Target, a manganese transport regulator from Bacillaceae: MASPSEEKYLEEIYYAVLKNGYTSVTEMAISLNVSVSSVTKMVQKLSKEGYLYYKRYEKIRMTEKGLLKGETLAYNHQILEEFFHLIELDKDQIPQEVANIEYHISGNAVSKIRDFISKEKYEVN

Starting binder, a 120-residue nanobody: QVQLQESGGGLVQAGGSLRLSCAASGSVIRIERMGWYRQAPGKQRELVAAIWTLGVIKYANSVKGRFTISRDNAANTVYLQMNSLKPEDTAVYYCNVETFGRSAGSEDYWGQGTQVTVSS

The two are predicted to dock like this:
Amino acid sequence: MASPSEEKYLEEIYYAVLKNGYTSVTEMAISLNVSVSSVTKMVQKLSKEGYLYYKRYEKIRMTEKGLLKGETLAYNHQILEEFFHLIELDKDQIPQEVANIEYHISGNAVSKIRDFISKEKYEVN
Amino acid sequence: QVQLQESGGGLVQAGGSLRLSCAASGSVIRIERMGWYRQAPGKQRELVAAIWTLGVIKYANSVKGRFTISRDNAANTVYLQMNSLKPEDTAVYYCNVETFGRSAGSEDYWGQGTQVTVSS
């Protein structure tokens, strides 16, 4: 079971892997604004837990388990972002508000939010 | 990268209708928002309509009630149905796609544009 910190890494890695097929420790350090040593430690942990393929000095790739988890996290992010647009939260605040809750909200709660958004077309100003 | 293919523009008399479509293709990108902007000669590009993946929609006030945006998520395609067209709707219409989000992938992509001309 991935912790909120692990999920933050997995989601960021997932977007990079979707774009390029792989990523690197250096790229993730820049993206997450953390040290290379912190990234290396986390990526080694996630590899041991079966989410990533990683060996020292090599590119980071995702396992099937990693891709499925990353896809779930990305859907949750999208649902929360759309929800905040629906309730007309200020556009500049939405990234931070999603970041505050996305790794702490249950899958069931996110699913209920998705169902609510999907029931009718909504227009926002 | 994402490539955008627009179609459906043209010349129409005032009161007429046109339907624009834009298909997105590319290697790997999660598309979050699709939409249409327009630019008339001598004017700045302006939002016409946008639609998010789960169906949240935004329209410019000038087109509400006349234009309808929709999307087919499986085909990564967005449509704009333009009814009751007016001469002031004359512009180049651009498809726009925003990919999902964070530091690894937040980018806007633009089509080449399609001309819509509404004669009085």

The site spans several target helices and the C-terminal tail. The nanobody's CDR2 loop lies against target Glu82 and runs alongside the tail, from Tyr122 to Asn125. CDR1 sits near target Gln78 and Glu81, while CDR3 reaches target Glu12, Tyr15 and His77. Numbering is sequential along each chain, not by an antibody scheme.

Every structure and outcome here is a computer prediction rather than a laboratory measurement. Each trial is compared with the template, the best design so far.

## Trial 1: Leucine at 59

Problem: What happens when we change tyrosine 59 to leucine in the binder's CDR2?

Solution: Predicted affinity is essentially unchanged. Leucine rests against target Glu123 just as tyrosine does, suggesting that this contact needs neither a ring nor a hydroxyl. The template keeps Tyr59.

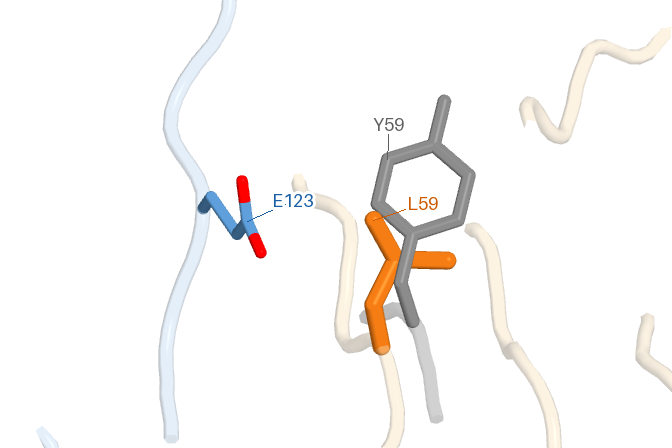
Tyrosine 59 to leucine beside target Glu123, with the old side chain gray, the new one orange and target residues blue. Each close-up shows one of several predicted models, with close polar atoms joined by dashes; the text follows the consensus of the predictions, so the two can differ.

## Trial 2: Asparagine at 57

Problem: How does the binder respond to changing isoleucine 57 to asparagine, also in CDR2?

Solution: It is predicted to bind worse. Ile57 forms backbone-to-backbone hydrogen bonds with target Tyr122 and Val124, but the variant cannot be placed reliably. Isoleucine favors extended backbones more than asparagine does, so it may help hold this pairing in shape. Ile57 stays.

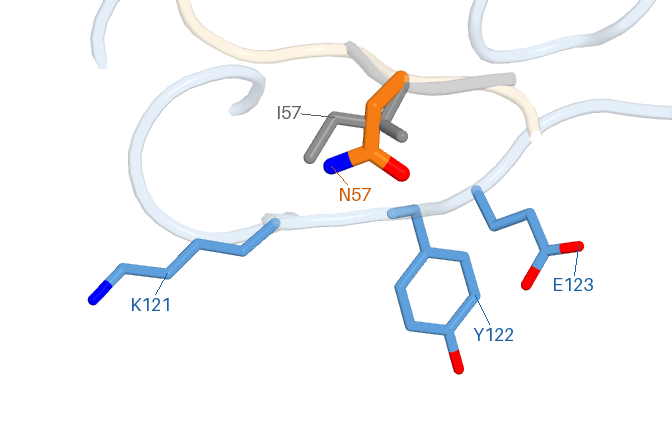
Isoleucine 57 to asparagine, with target Lys121, Tyr122 and Glu123.

## Trial 3: Lysine at 59

Problem: What about changing tyrosine 59 to lysine?

Solution: The variant is expected to bind about as well as the template. Lysine keeps the contact with target Glu123 and adds a salt bridge to it. Charge pairs near water often gain little, which may apply here. The template is unchanged.

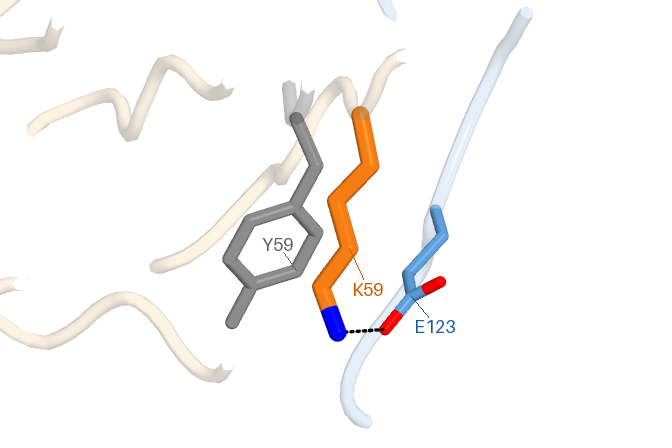
Tyrosine 59 to lysine beside target Glu123.

## Trial 4: Tyrosine at 100

Problem: In CDR3, what is the effect of changing phenylalanine 100 to tyrosine?

Solution: This substitution is expected to enhance affinity. Phenylalanine touches target Tyr15, Ala74 and His77. Tyrosine gives up Ala74, keeps the others and hydrogen bonds to His77, so a ring with a polar group seems to suit this partly polar patch. Binder Ile29 and Arg30 also gain contacts, with target Leu18 and Tyr15 respectively. Tyr100 enters the template.

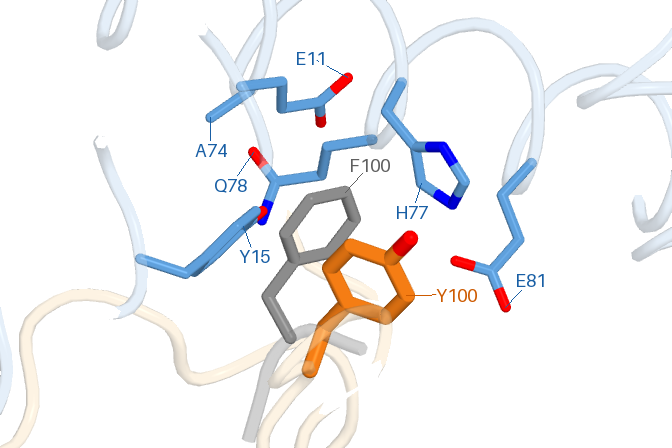
Phenylalanine 100 to tyrosine among target Tyr15, Ala74 and His77.

## Trial 5: Positions 31, 53 and 101

Problem: What follows from changing isoleucine 31 to leucine, threonine 53 to valine and glycine 101 to alanine, one in each CDR?

Solution: Together they are predicted to diminish binding. Positions 31 and 101 lose their faint contacts with target Gln78 and Tyr15. Valine still touches Gln78 but lacks threonine's hydroxyl for hydrogen bonding to it. Binder Leu54 also leaves target Arg114. No single substitution can be blamed, and none is kept.

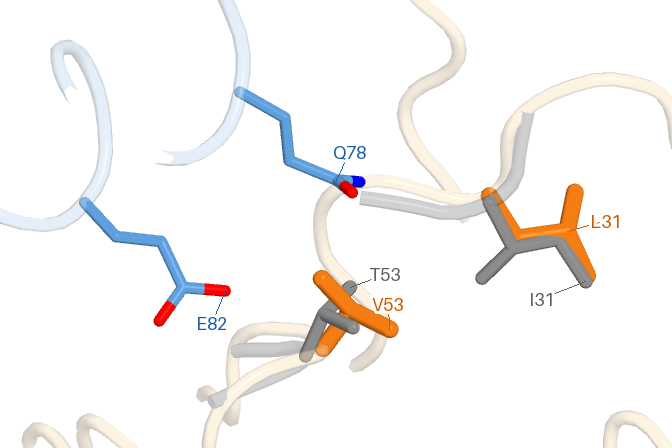
Threonine 53 to valine and isoleucine 31 to leucine, with target Gln78 and Glu82.

## Trial 6: Glycine at 102

Problem: How does changing arginine 102 to glycine in CDR3 affect the binder?

Solution: It is predicted to boost binding. The arginine forms salt bridges with target Glu11, Glu12 and Glu102, hydrogen bonds to target Tyr103 and leans on target Tyr15. Glycine only grazes Glu12 and Tyr15, and binder Tyr100 loses its hydrogen bond too. The contacts do not explain the gain, though glycine may let the loop bend more comfortably. Gly102 is carried forward.

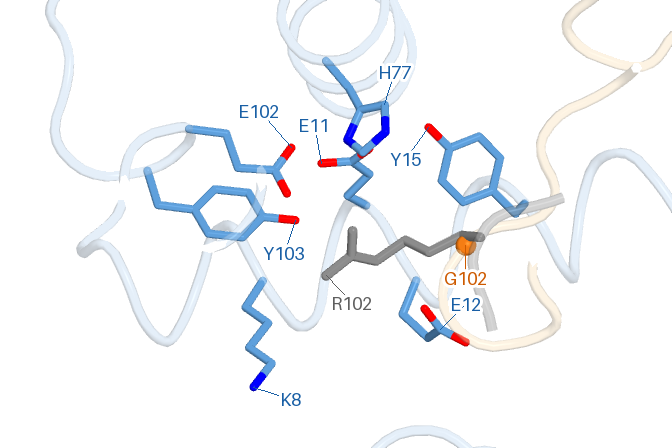
Arginine 102 to glycine, with target Glu11, Glu12, Tyr15, Glu102 and Tyr103.

## Trial 7: Arginine at 105

Problem: Further along CDR3, what if we change glycine 105 to arginine?

Solution: Affinity is expected to fall. Glycine makes no lasting contact, whereas arginine brings a positive charge close to target Lys19, and the two probably repel. Binder Gly55 and Val56 also lose their backbone hydrogen bonds to target Glu82. The template retains Gly105.

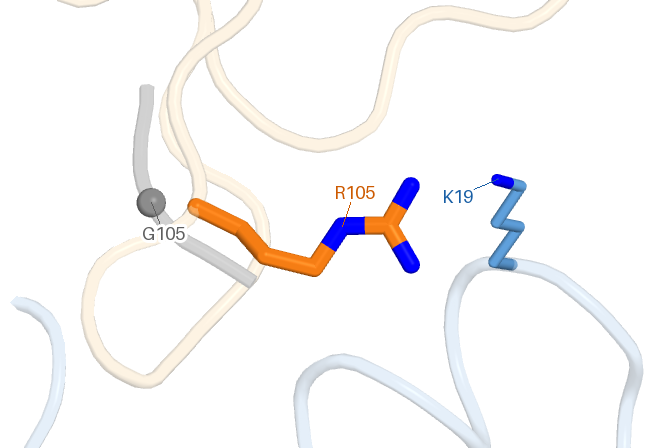
Glycine 105 to arginine near target Lys19.

## Trial 8: Lysine at 54

Problem: What does changing leucine 54 to lysine do in CDR2?

Solution: The variant is predicted to bind much worse. Leu54 nestles among target Ile79, Glu82, Arg114 and Ile117, and with lysine no dependable binding arrangement emerges. Burying a charge between isoleucines, next to an arginine, is likely to be costly. Leu54 remains.

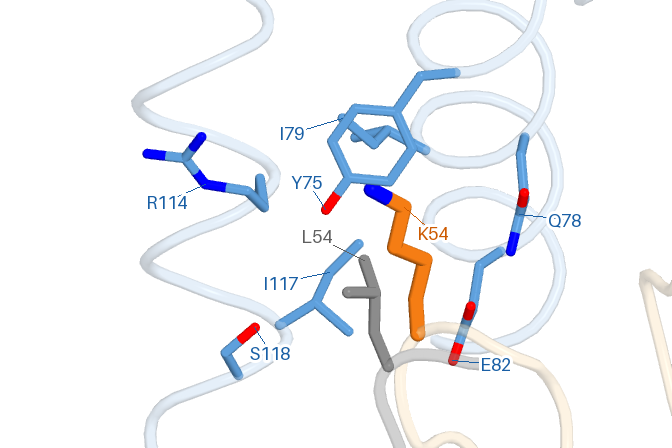
Leucine 54 to lysine, laid onto the template's pose among target Ile79, Glu82, Arg114 and Ile117.

## Trial 9: Threonine at 101

Problem: How does the design fare if we change glycine 101 to threonine in CDR3?

Solution: This is expected to reduce affinity. Both residues merely brush target Tyr15, so direct contacts offer no explanation. The loop may need glycine's backbone freedom, which would also fit the alanine variant in trial 5. Gly101 is kept.

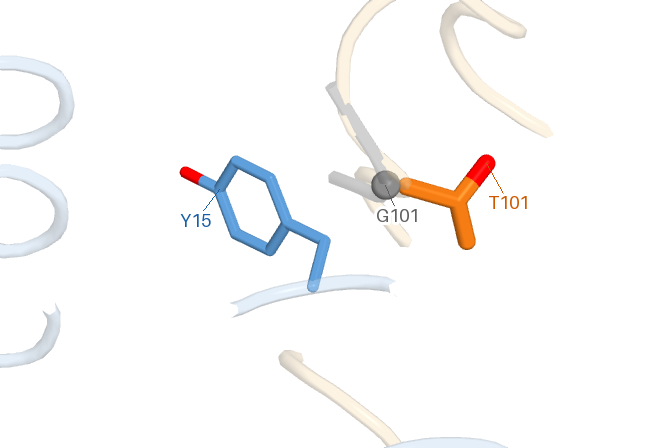
Glycine 101 to threonine beside target Tyr15.

## Trial 10: Arginine at 32

Problem: In CDR1, what comes of changing glutamate 32 to arginine?

Solution: Binding is predicted to weaken. Glutamate sits near the like-charged target Glu81, and arginine turns that pairing into a salt bridge. However, binder Gly55 and Val56 lose their backbone hydrogen bonds to target Glu82. Accommodating arginine's broad tip may unsettle CDR2 enough to outweigh the attraction. The substitution is dropped.

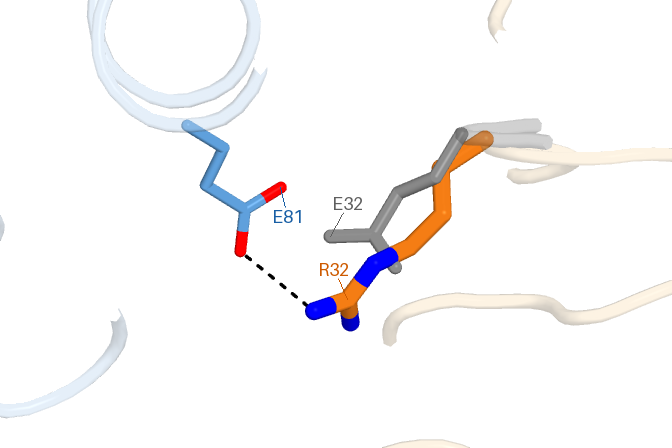
Glutamate 32 to arginine beside target Glu81.

## Trial 11: Isoleucine at 58

Problem: What is the result of changing lysine 58 to isoleucine in CDR2?

Solution: It is expected to reduce affinity sharply. Lys58 lies along target Val124 and Asn125, while the variant has no convincing modelled pose. A long, positively charged side chain plausibly suits the polar end of the target chain better than a short, branched hydrocarbon. The template keeps Lys58.

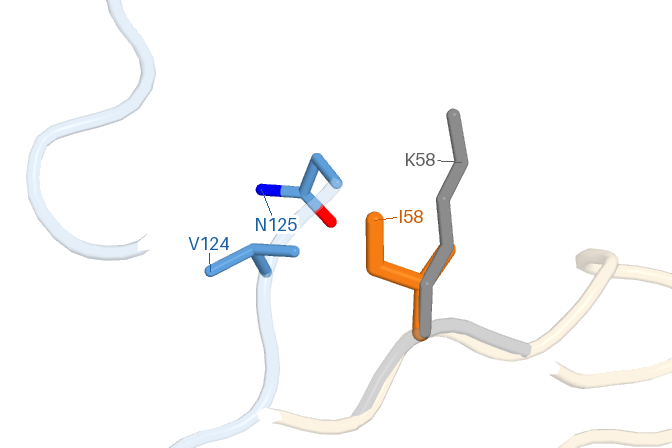
Lysine 58 to isoleucine, laid onto the template's pose beside target Val124 and Asn125.

## Trial 12: Positions 30, 32 and 52

Problem: What happens if we change arginine 30 to leucine and glutamate 32 to lysine in CDR1, plus tryptophan 52 to phenylalanine in CDR2?

Solution: The combination is predicted to bind much better. Position 30 trades target Ala74 for Tyr15 and Leu18, a hydrophobic surface suited to leucine. Lys32 lies against target Glu81 and forms a salt bridge, without the losses at Glu82 seen with arginine. Phe52 keeps tryptophan's contacts with target Glu82 and His85. Binder Ile29 also reaches target Glu71 and makes a backbone hydrogen bond to target Gln78, while binder Thr53 loses its bond to Gln78. The credit cannot be divided, and all three join the template.

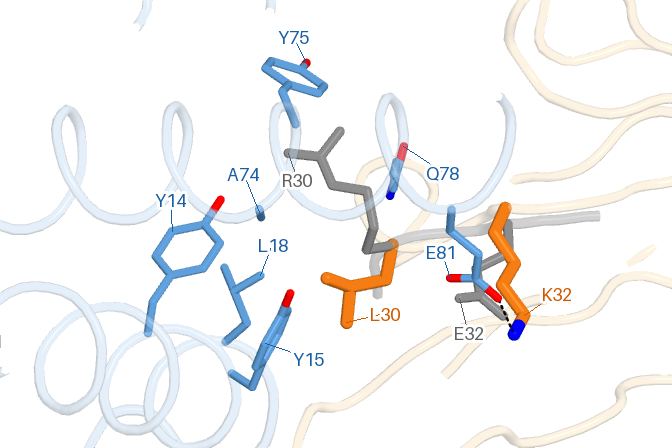
Arginine 30 to leucine and glutamate 32 to lysine, with target Tyr15, Leu18, Ala74 and Glu81.

## Trial 13: Histidine at 100

Problem: How does changing tyrosine 100 to histidine affect the design?

Solution: Expected affinity holds steady. Histidine keeps tyrosine's contacts with target Tyr15 and His77 and adds a hydrogen bond to His77. Either polar ring appears to serve, so the template stays with Tyr100.

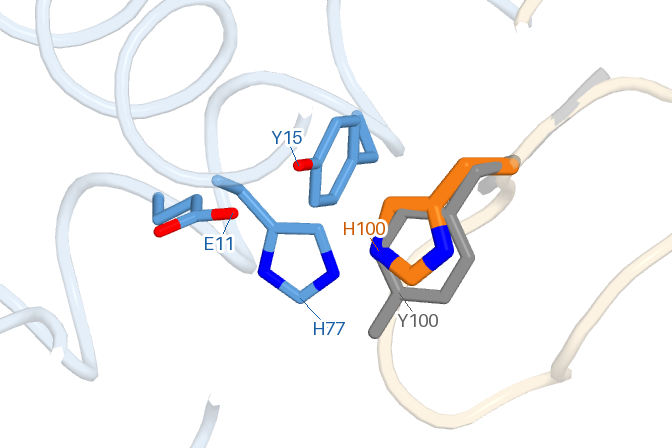
Tyrosine 100 to histidine, with target Glu11, Tyr15 and His77.

## Trial 14: Leucine at 31

Problem: What does changing isoleucine 31 to leucine do on its own?

Solution: It is predicted to diminish binding greatly. Isoleucine scarcely meets target Gln78, while leucine's backbone hydrogen bonds to it. Meanwhile, binder Ile29 loses its hold on target Glu71 and Gln78. The side chain at 31 probably shapes CDR1 from within, which could also have contributed to trial 5. Ile31 stays.

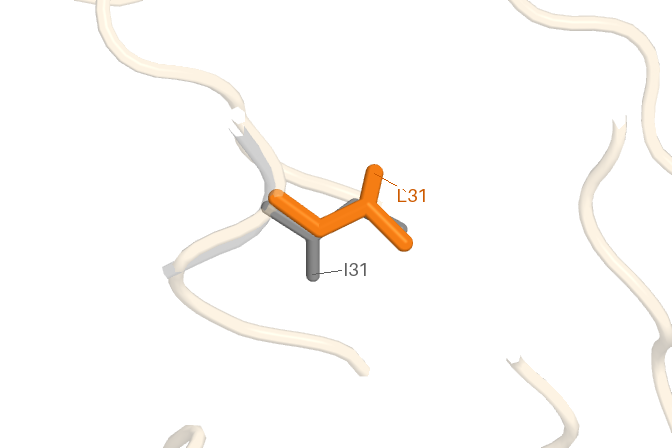
Isoleucine 31 to leucine, with no target residue close enough to be drawn.

## Trial 15: Positions 29, 52 and 101

Problem: What if we combine isoleucine 29 to threonine, phenylalanine 52 to alanine and glycine 101 to alanine?

Solution: The binder is predicted to bind worse. Position 29 exchanges target Glu71, Tyr75 and Gln78 for Leu18. Ala52 still touches target Glu82 but no longer reaches His85, and Ala101 slips off target Tyr15. Smaller side chains at 29 and 52 may leave gaps, although the effects cannot be separated. None is adopted.

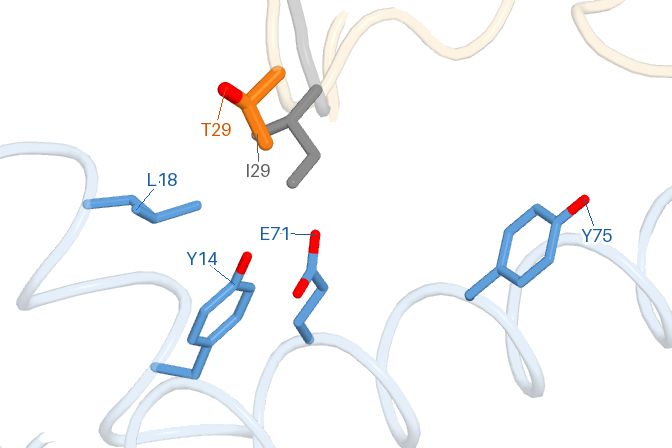
Isoleucine 29 to threonine, with target Tyr14, Leu18, Glu71 and Tyr75.

## Trial 16: Isoleucine at 53

Problem: In CDR2, what is the effect of changing threonine 53 to isoleucine?

Solution: It makes little difference to predicted binding. Both residues hydrogen bond to target Glu82 through their backbone, so the hydroxyl seems dispensable in this template. Thr53 is retained.

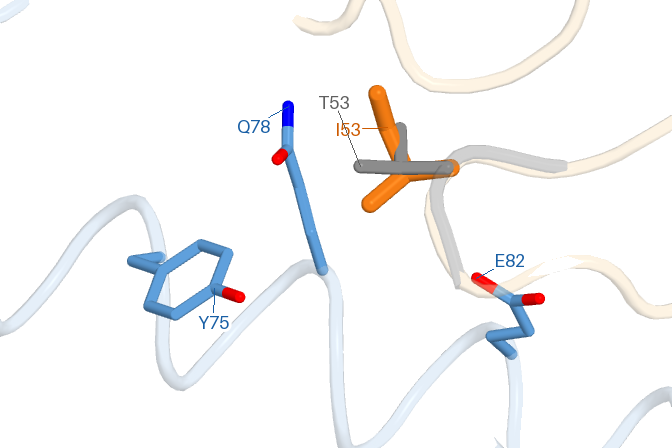
Threonine 53 to isoleucine, with target Tyr75, Gln78 and Glu82.

## Trial 17: Asparagine at 103

Problem: What follows from changing serine 103 to asparagine in CDR3?

Solution: Lower affinity is expected. Serine hydrogen bonds to target Glu12 through both backbone and side chain, and sits snugly against target Ser31. Asparagine still bonds to Ser31's backbone but loses the snug fit and the side-chain bond to Glu12. Binder Ile29 also leaves target Glu71 and Gln78. A small hydroxyl seems the better match, and Ser103 remains.

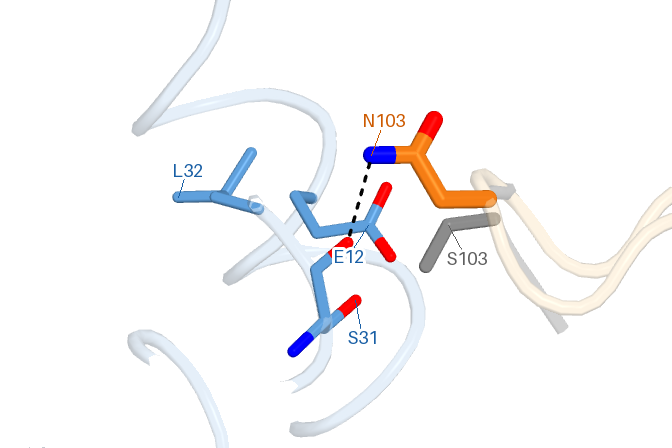
Serine 103 to asparagine, with target Glu12, Ser31 and Leu32.

## Trial 18: Positions 52, 56 and 57

Problem: How does CDR2 respond to changing phenylalanine 52 to tyrosine, valine 56 to isoleucine and isoleucine 57 to valine?

Solution: This set is expected to reduce affinity substantially. Tyr52 and Val57 preserve the earlier contacts, and Ile56 adds target Ile117. However, the backbones of binder residues 55 and 56 stop hydrogen bonding to target Glu82. Extra bulk may displace the loop, but no one substitution can be singled out. The template stands.

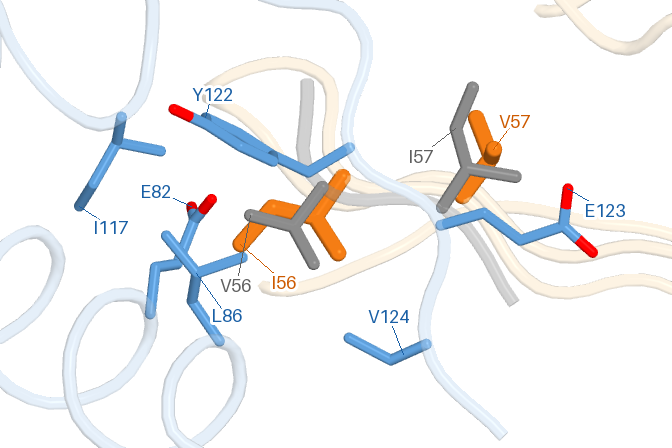
Valine 56 to isoleucine and isoleucine 57 to valine, with target Glu82, Leu86, Ile117 and Tyr122 through Val124.

## What this target wants

The best design comes from trial 12 and is predicted to bind much better than the starting nanobody. It carries Leu30, Lys32, Phe52, Tyr100 and Gly102.

Final sequence: QVQLQESGGGLVQAGGSLRLSCAASGSVILIKRMGWYRQAPGKQRELVAAIFTLGVIKYANSVKGRFTISRDNAANTVYLQMNSLKPEDTAVYYCNVETYGGSAGSEDYWGQGTQVTVSS

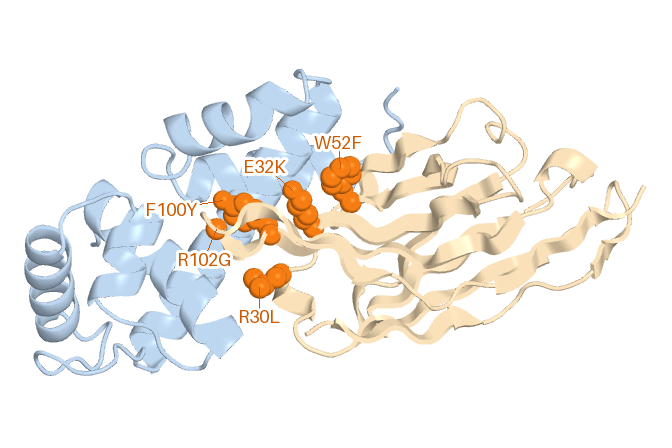
The whole final complex, with the target pale blue, the binder pale orange and side chains that differ from the start as orange spheres.

The predictions favor an interface centered on CDR2. Binder Leu54 fills a hydrophobic pocket by target Ile79 and Ile117, and the backbone of binder residues 53 to 56 grips target Glu82. Binder Ile57 pairs with the target's tail, with Lys58 at its end. Positions 53 and 59 tolerate the single substitutions tried.

In CDR1, they favor Ile31 and hydrophobic side chains at 29 and 30, with Lys32 facing target Glu81. Leu30, Lys32 and CDR2's Phe52 are supported only as a group. In CDR3, they favor a polar ring at 100 against target Tyr15 and His77, glycines at 101 and 102, and serine at 103 beside target Glu12.

The predictions argue against a charge in the Leu54 pocket, asparagine at 57, isoleucine at 58, leucine at 31 and a positive charge at 105 near target Lys19. Above all, they favor keeping the backbone bonds to target Glu82, even over gaining a salt bridge.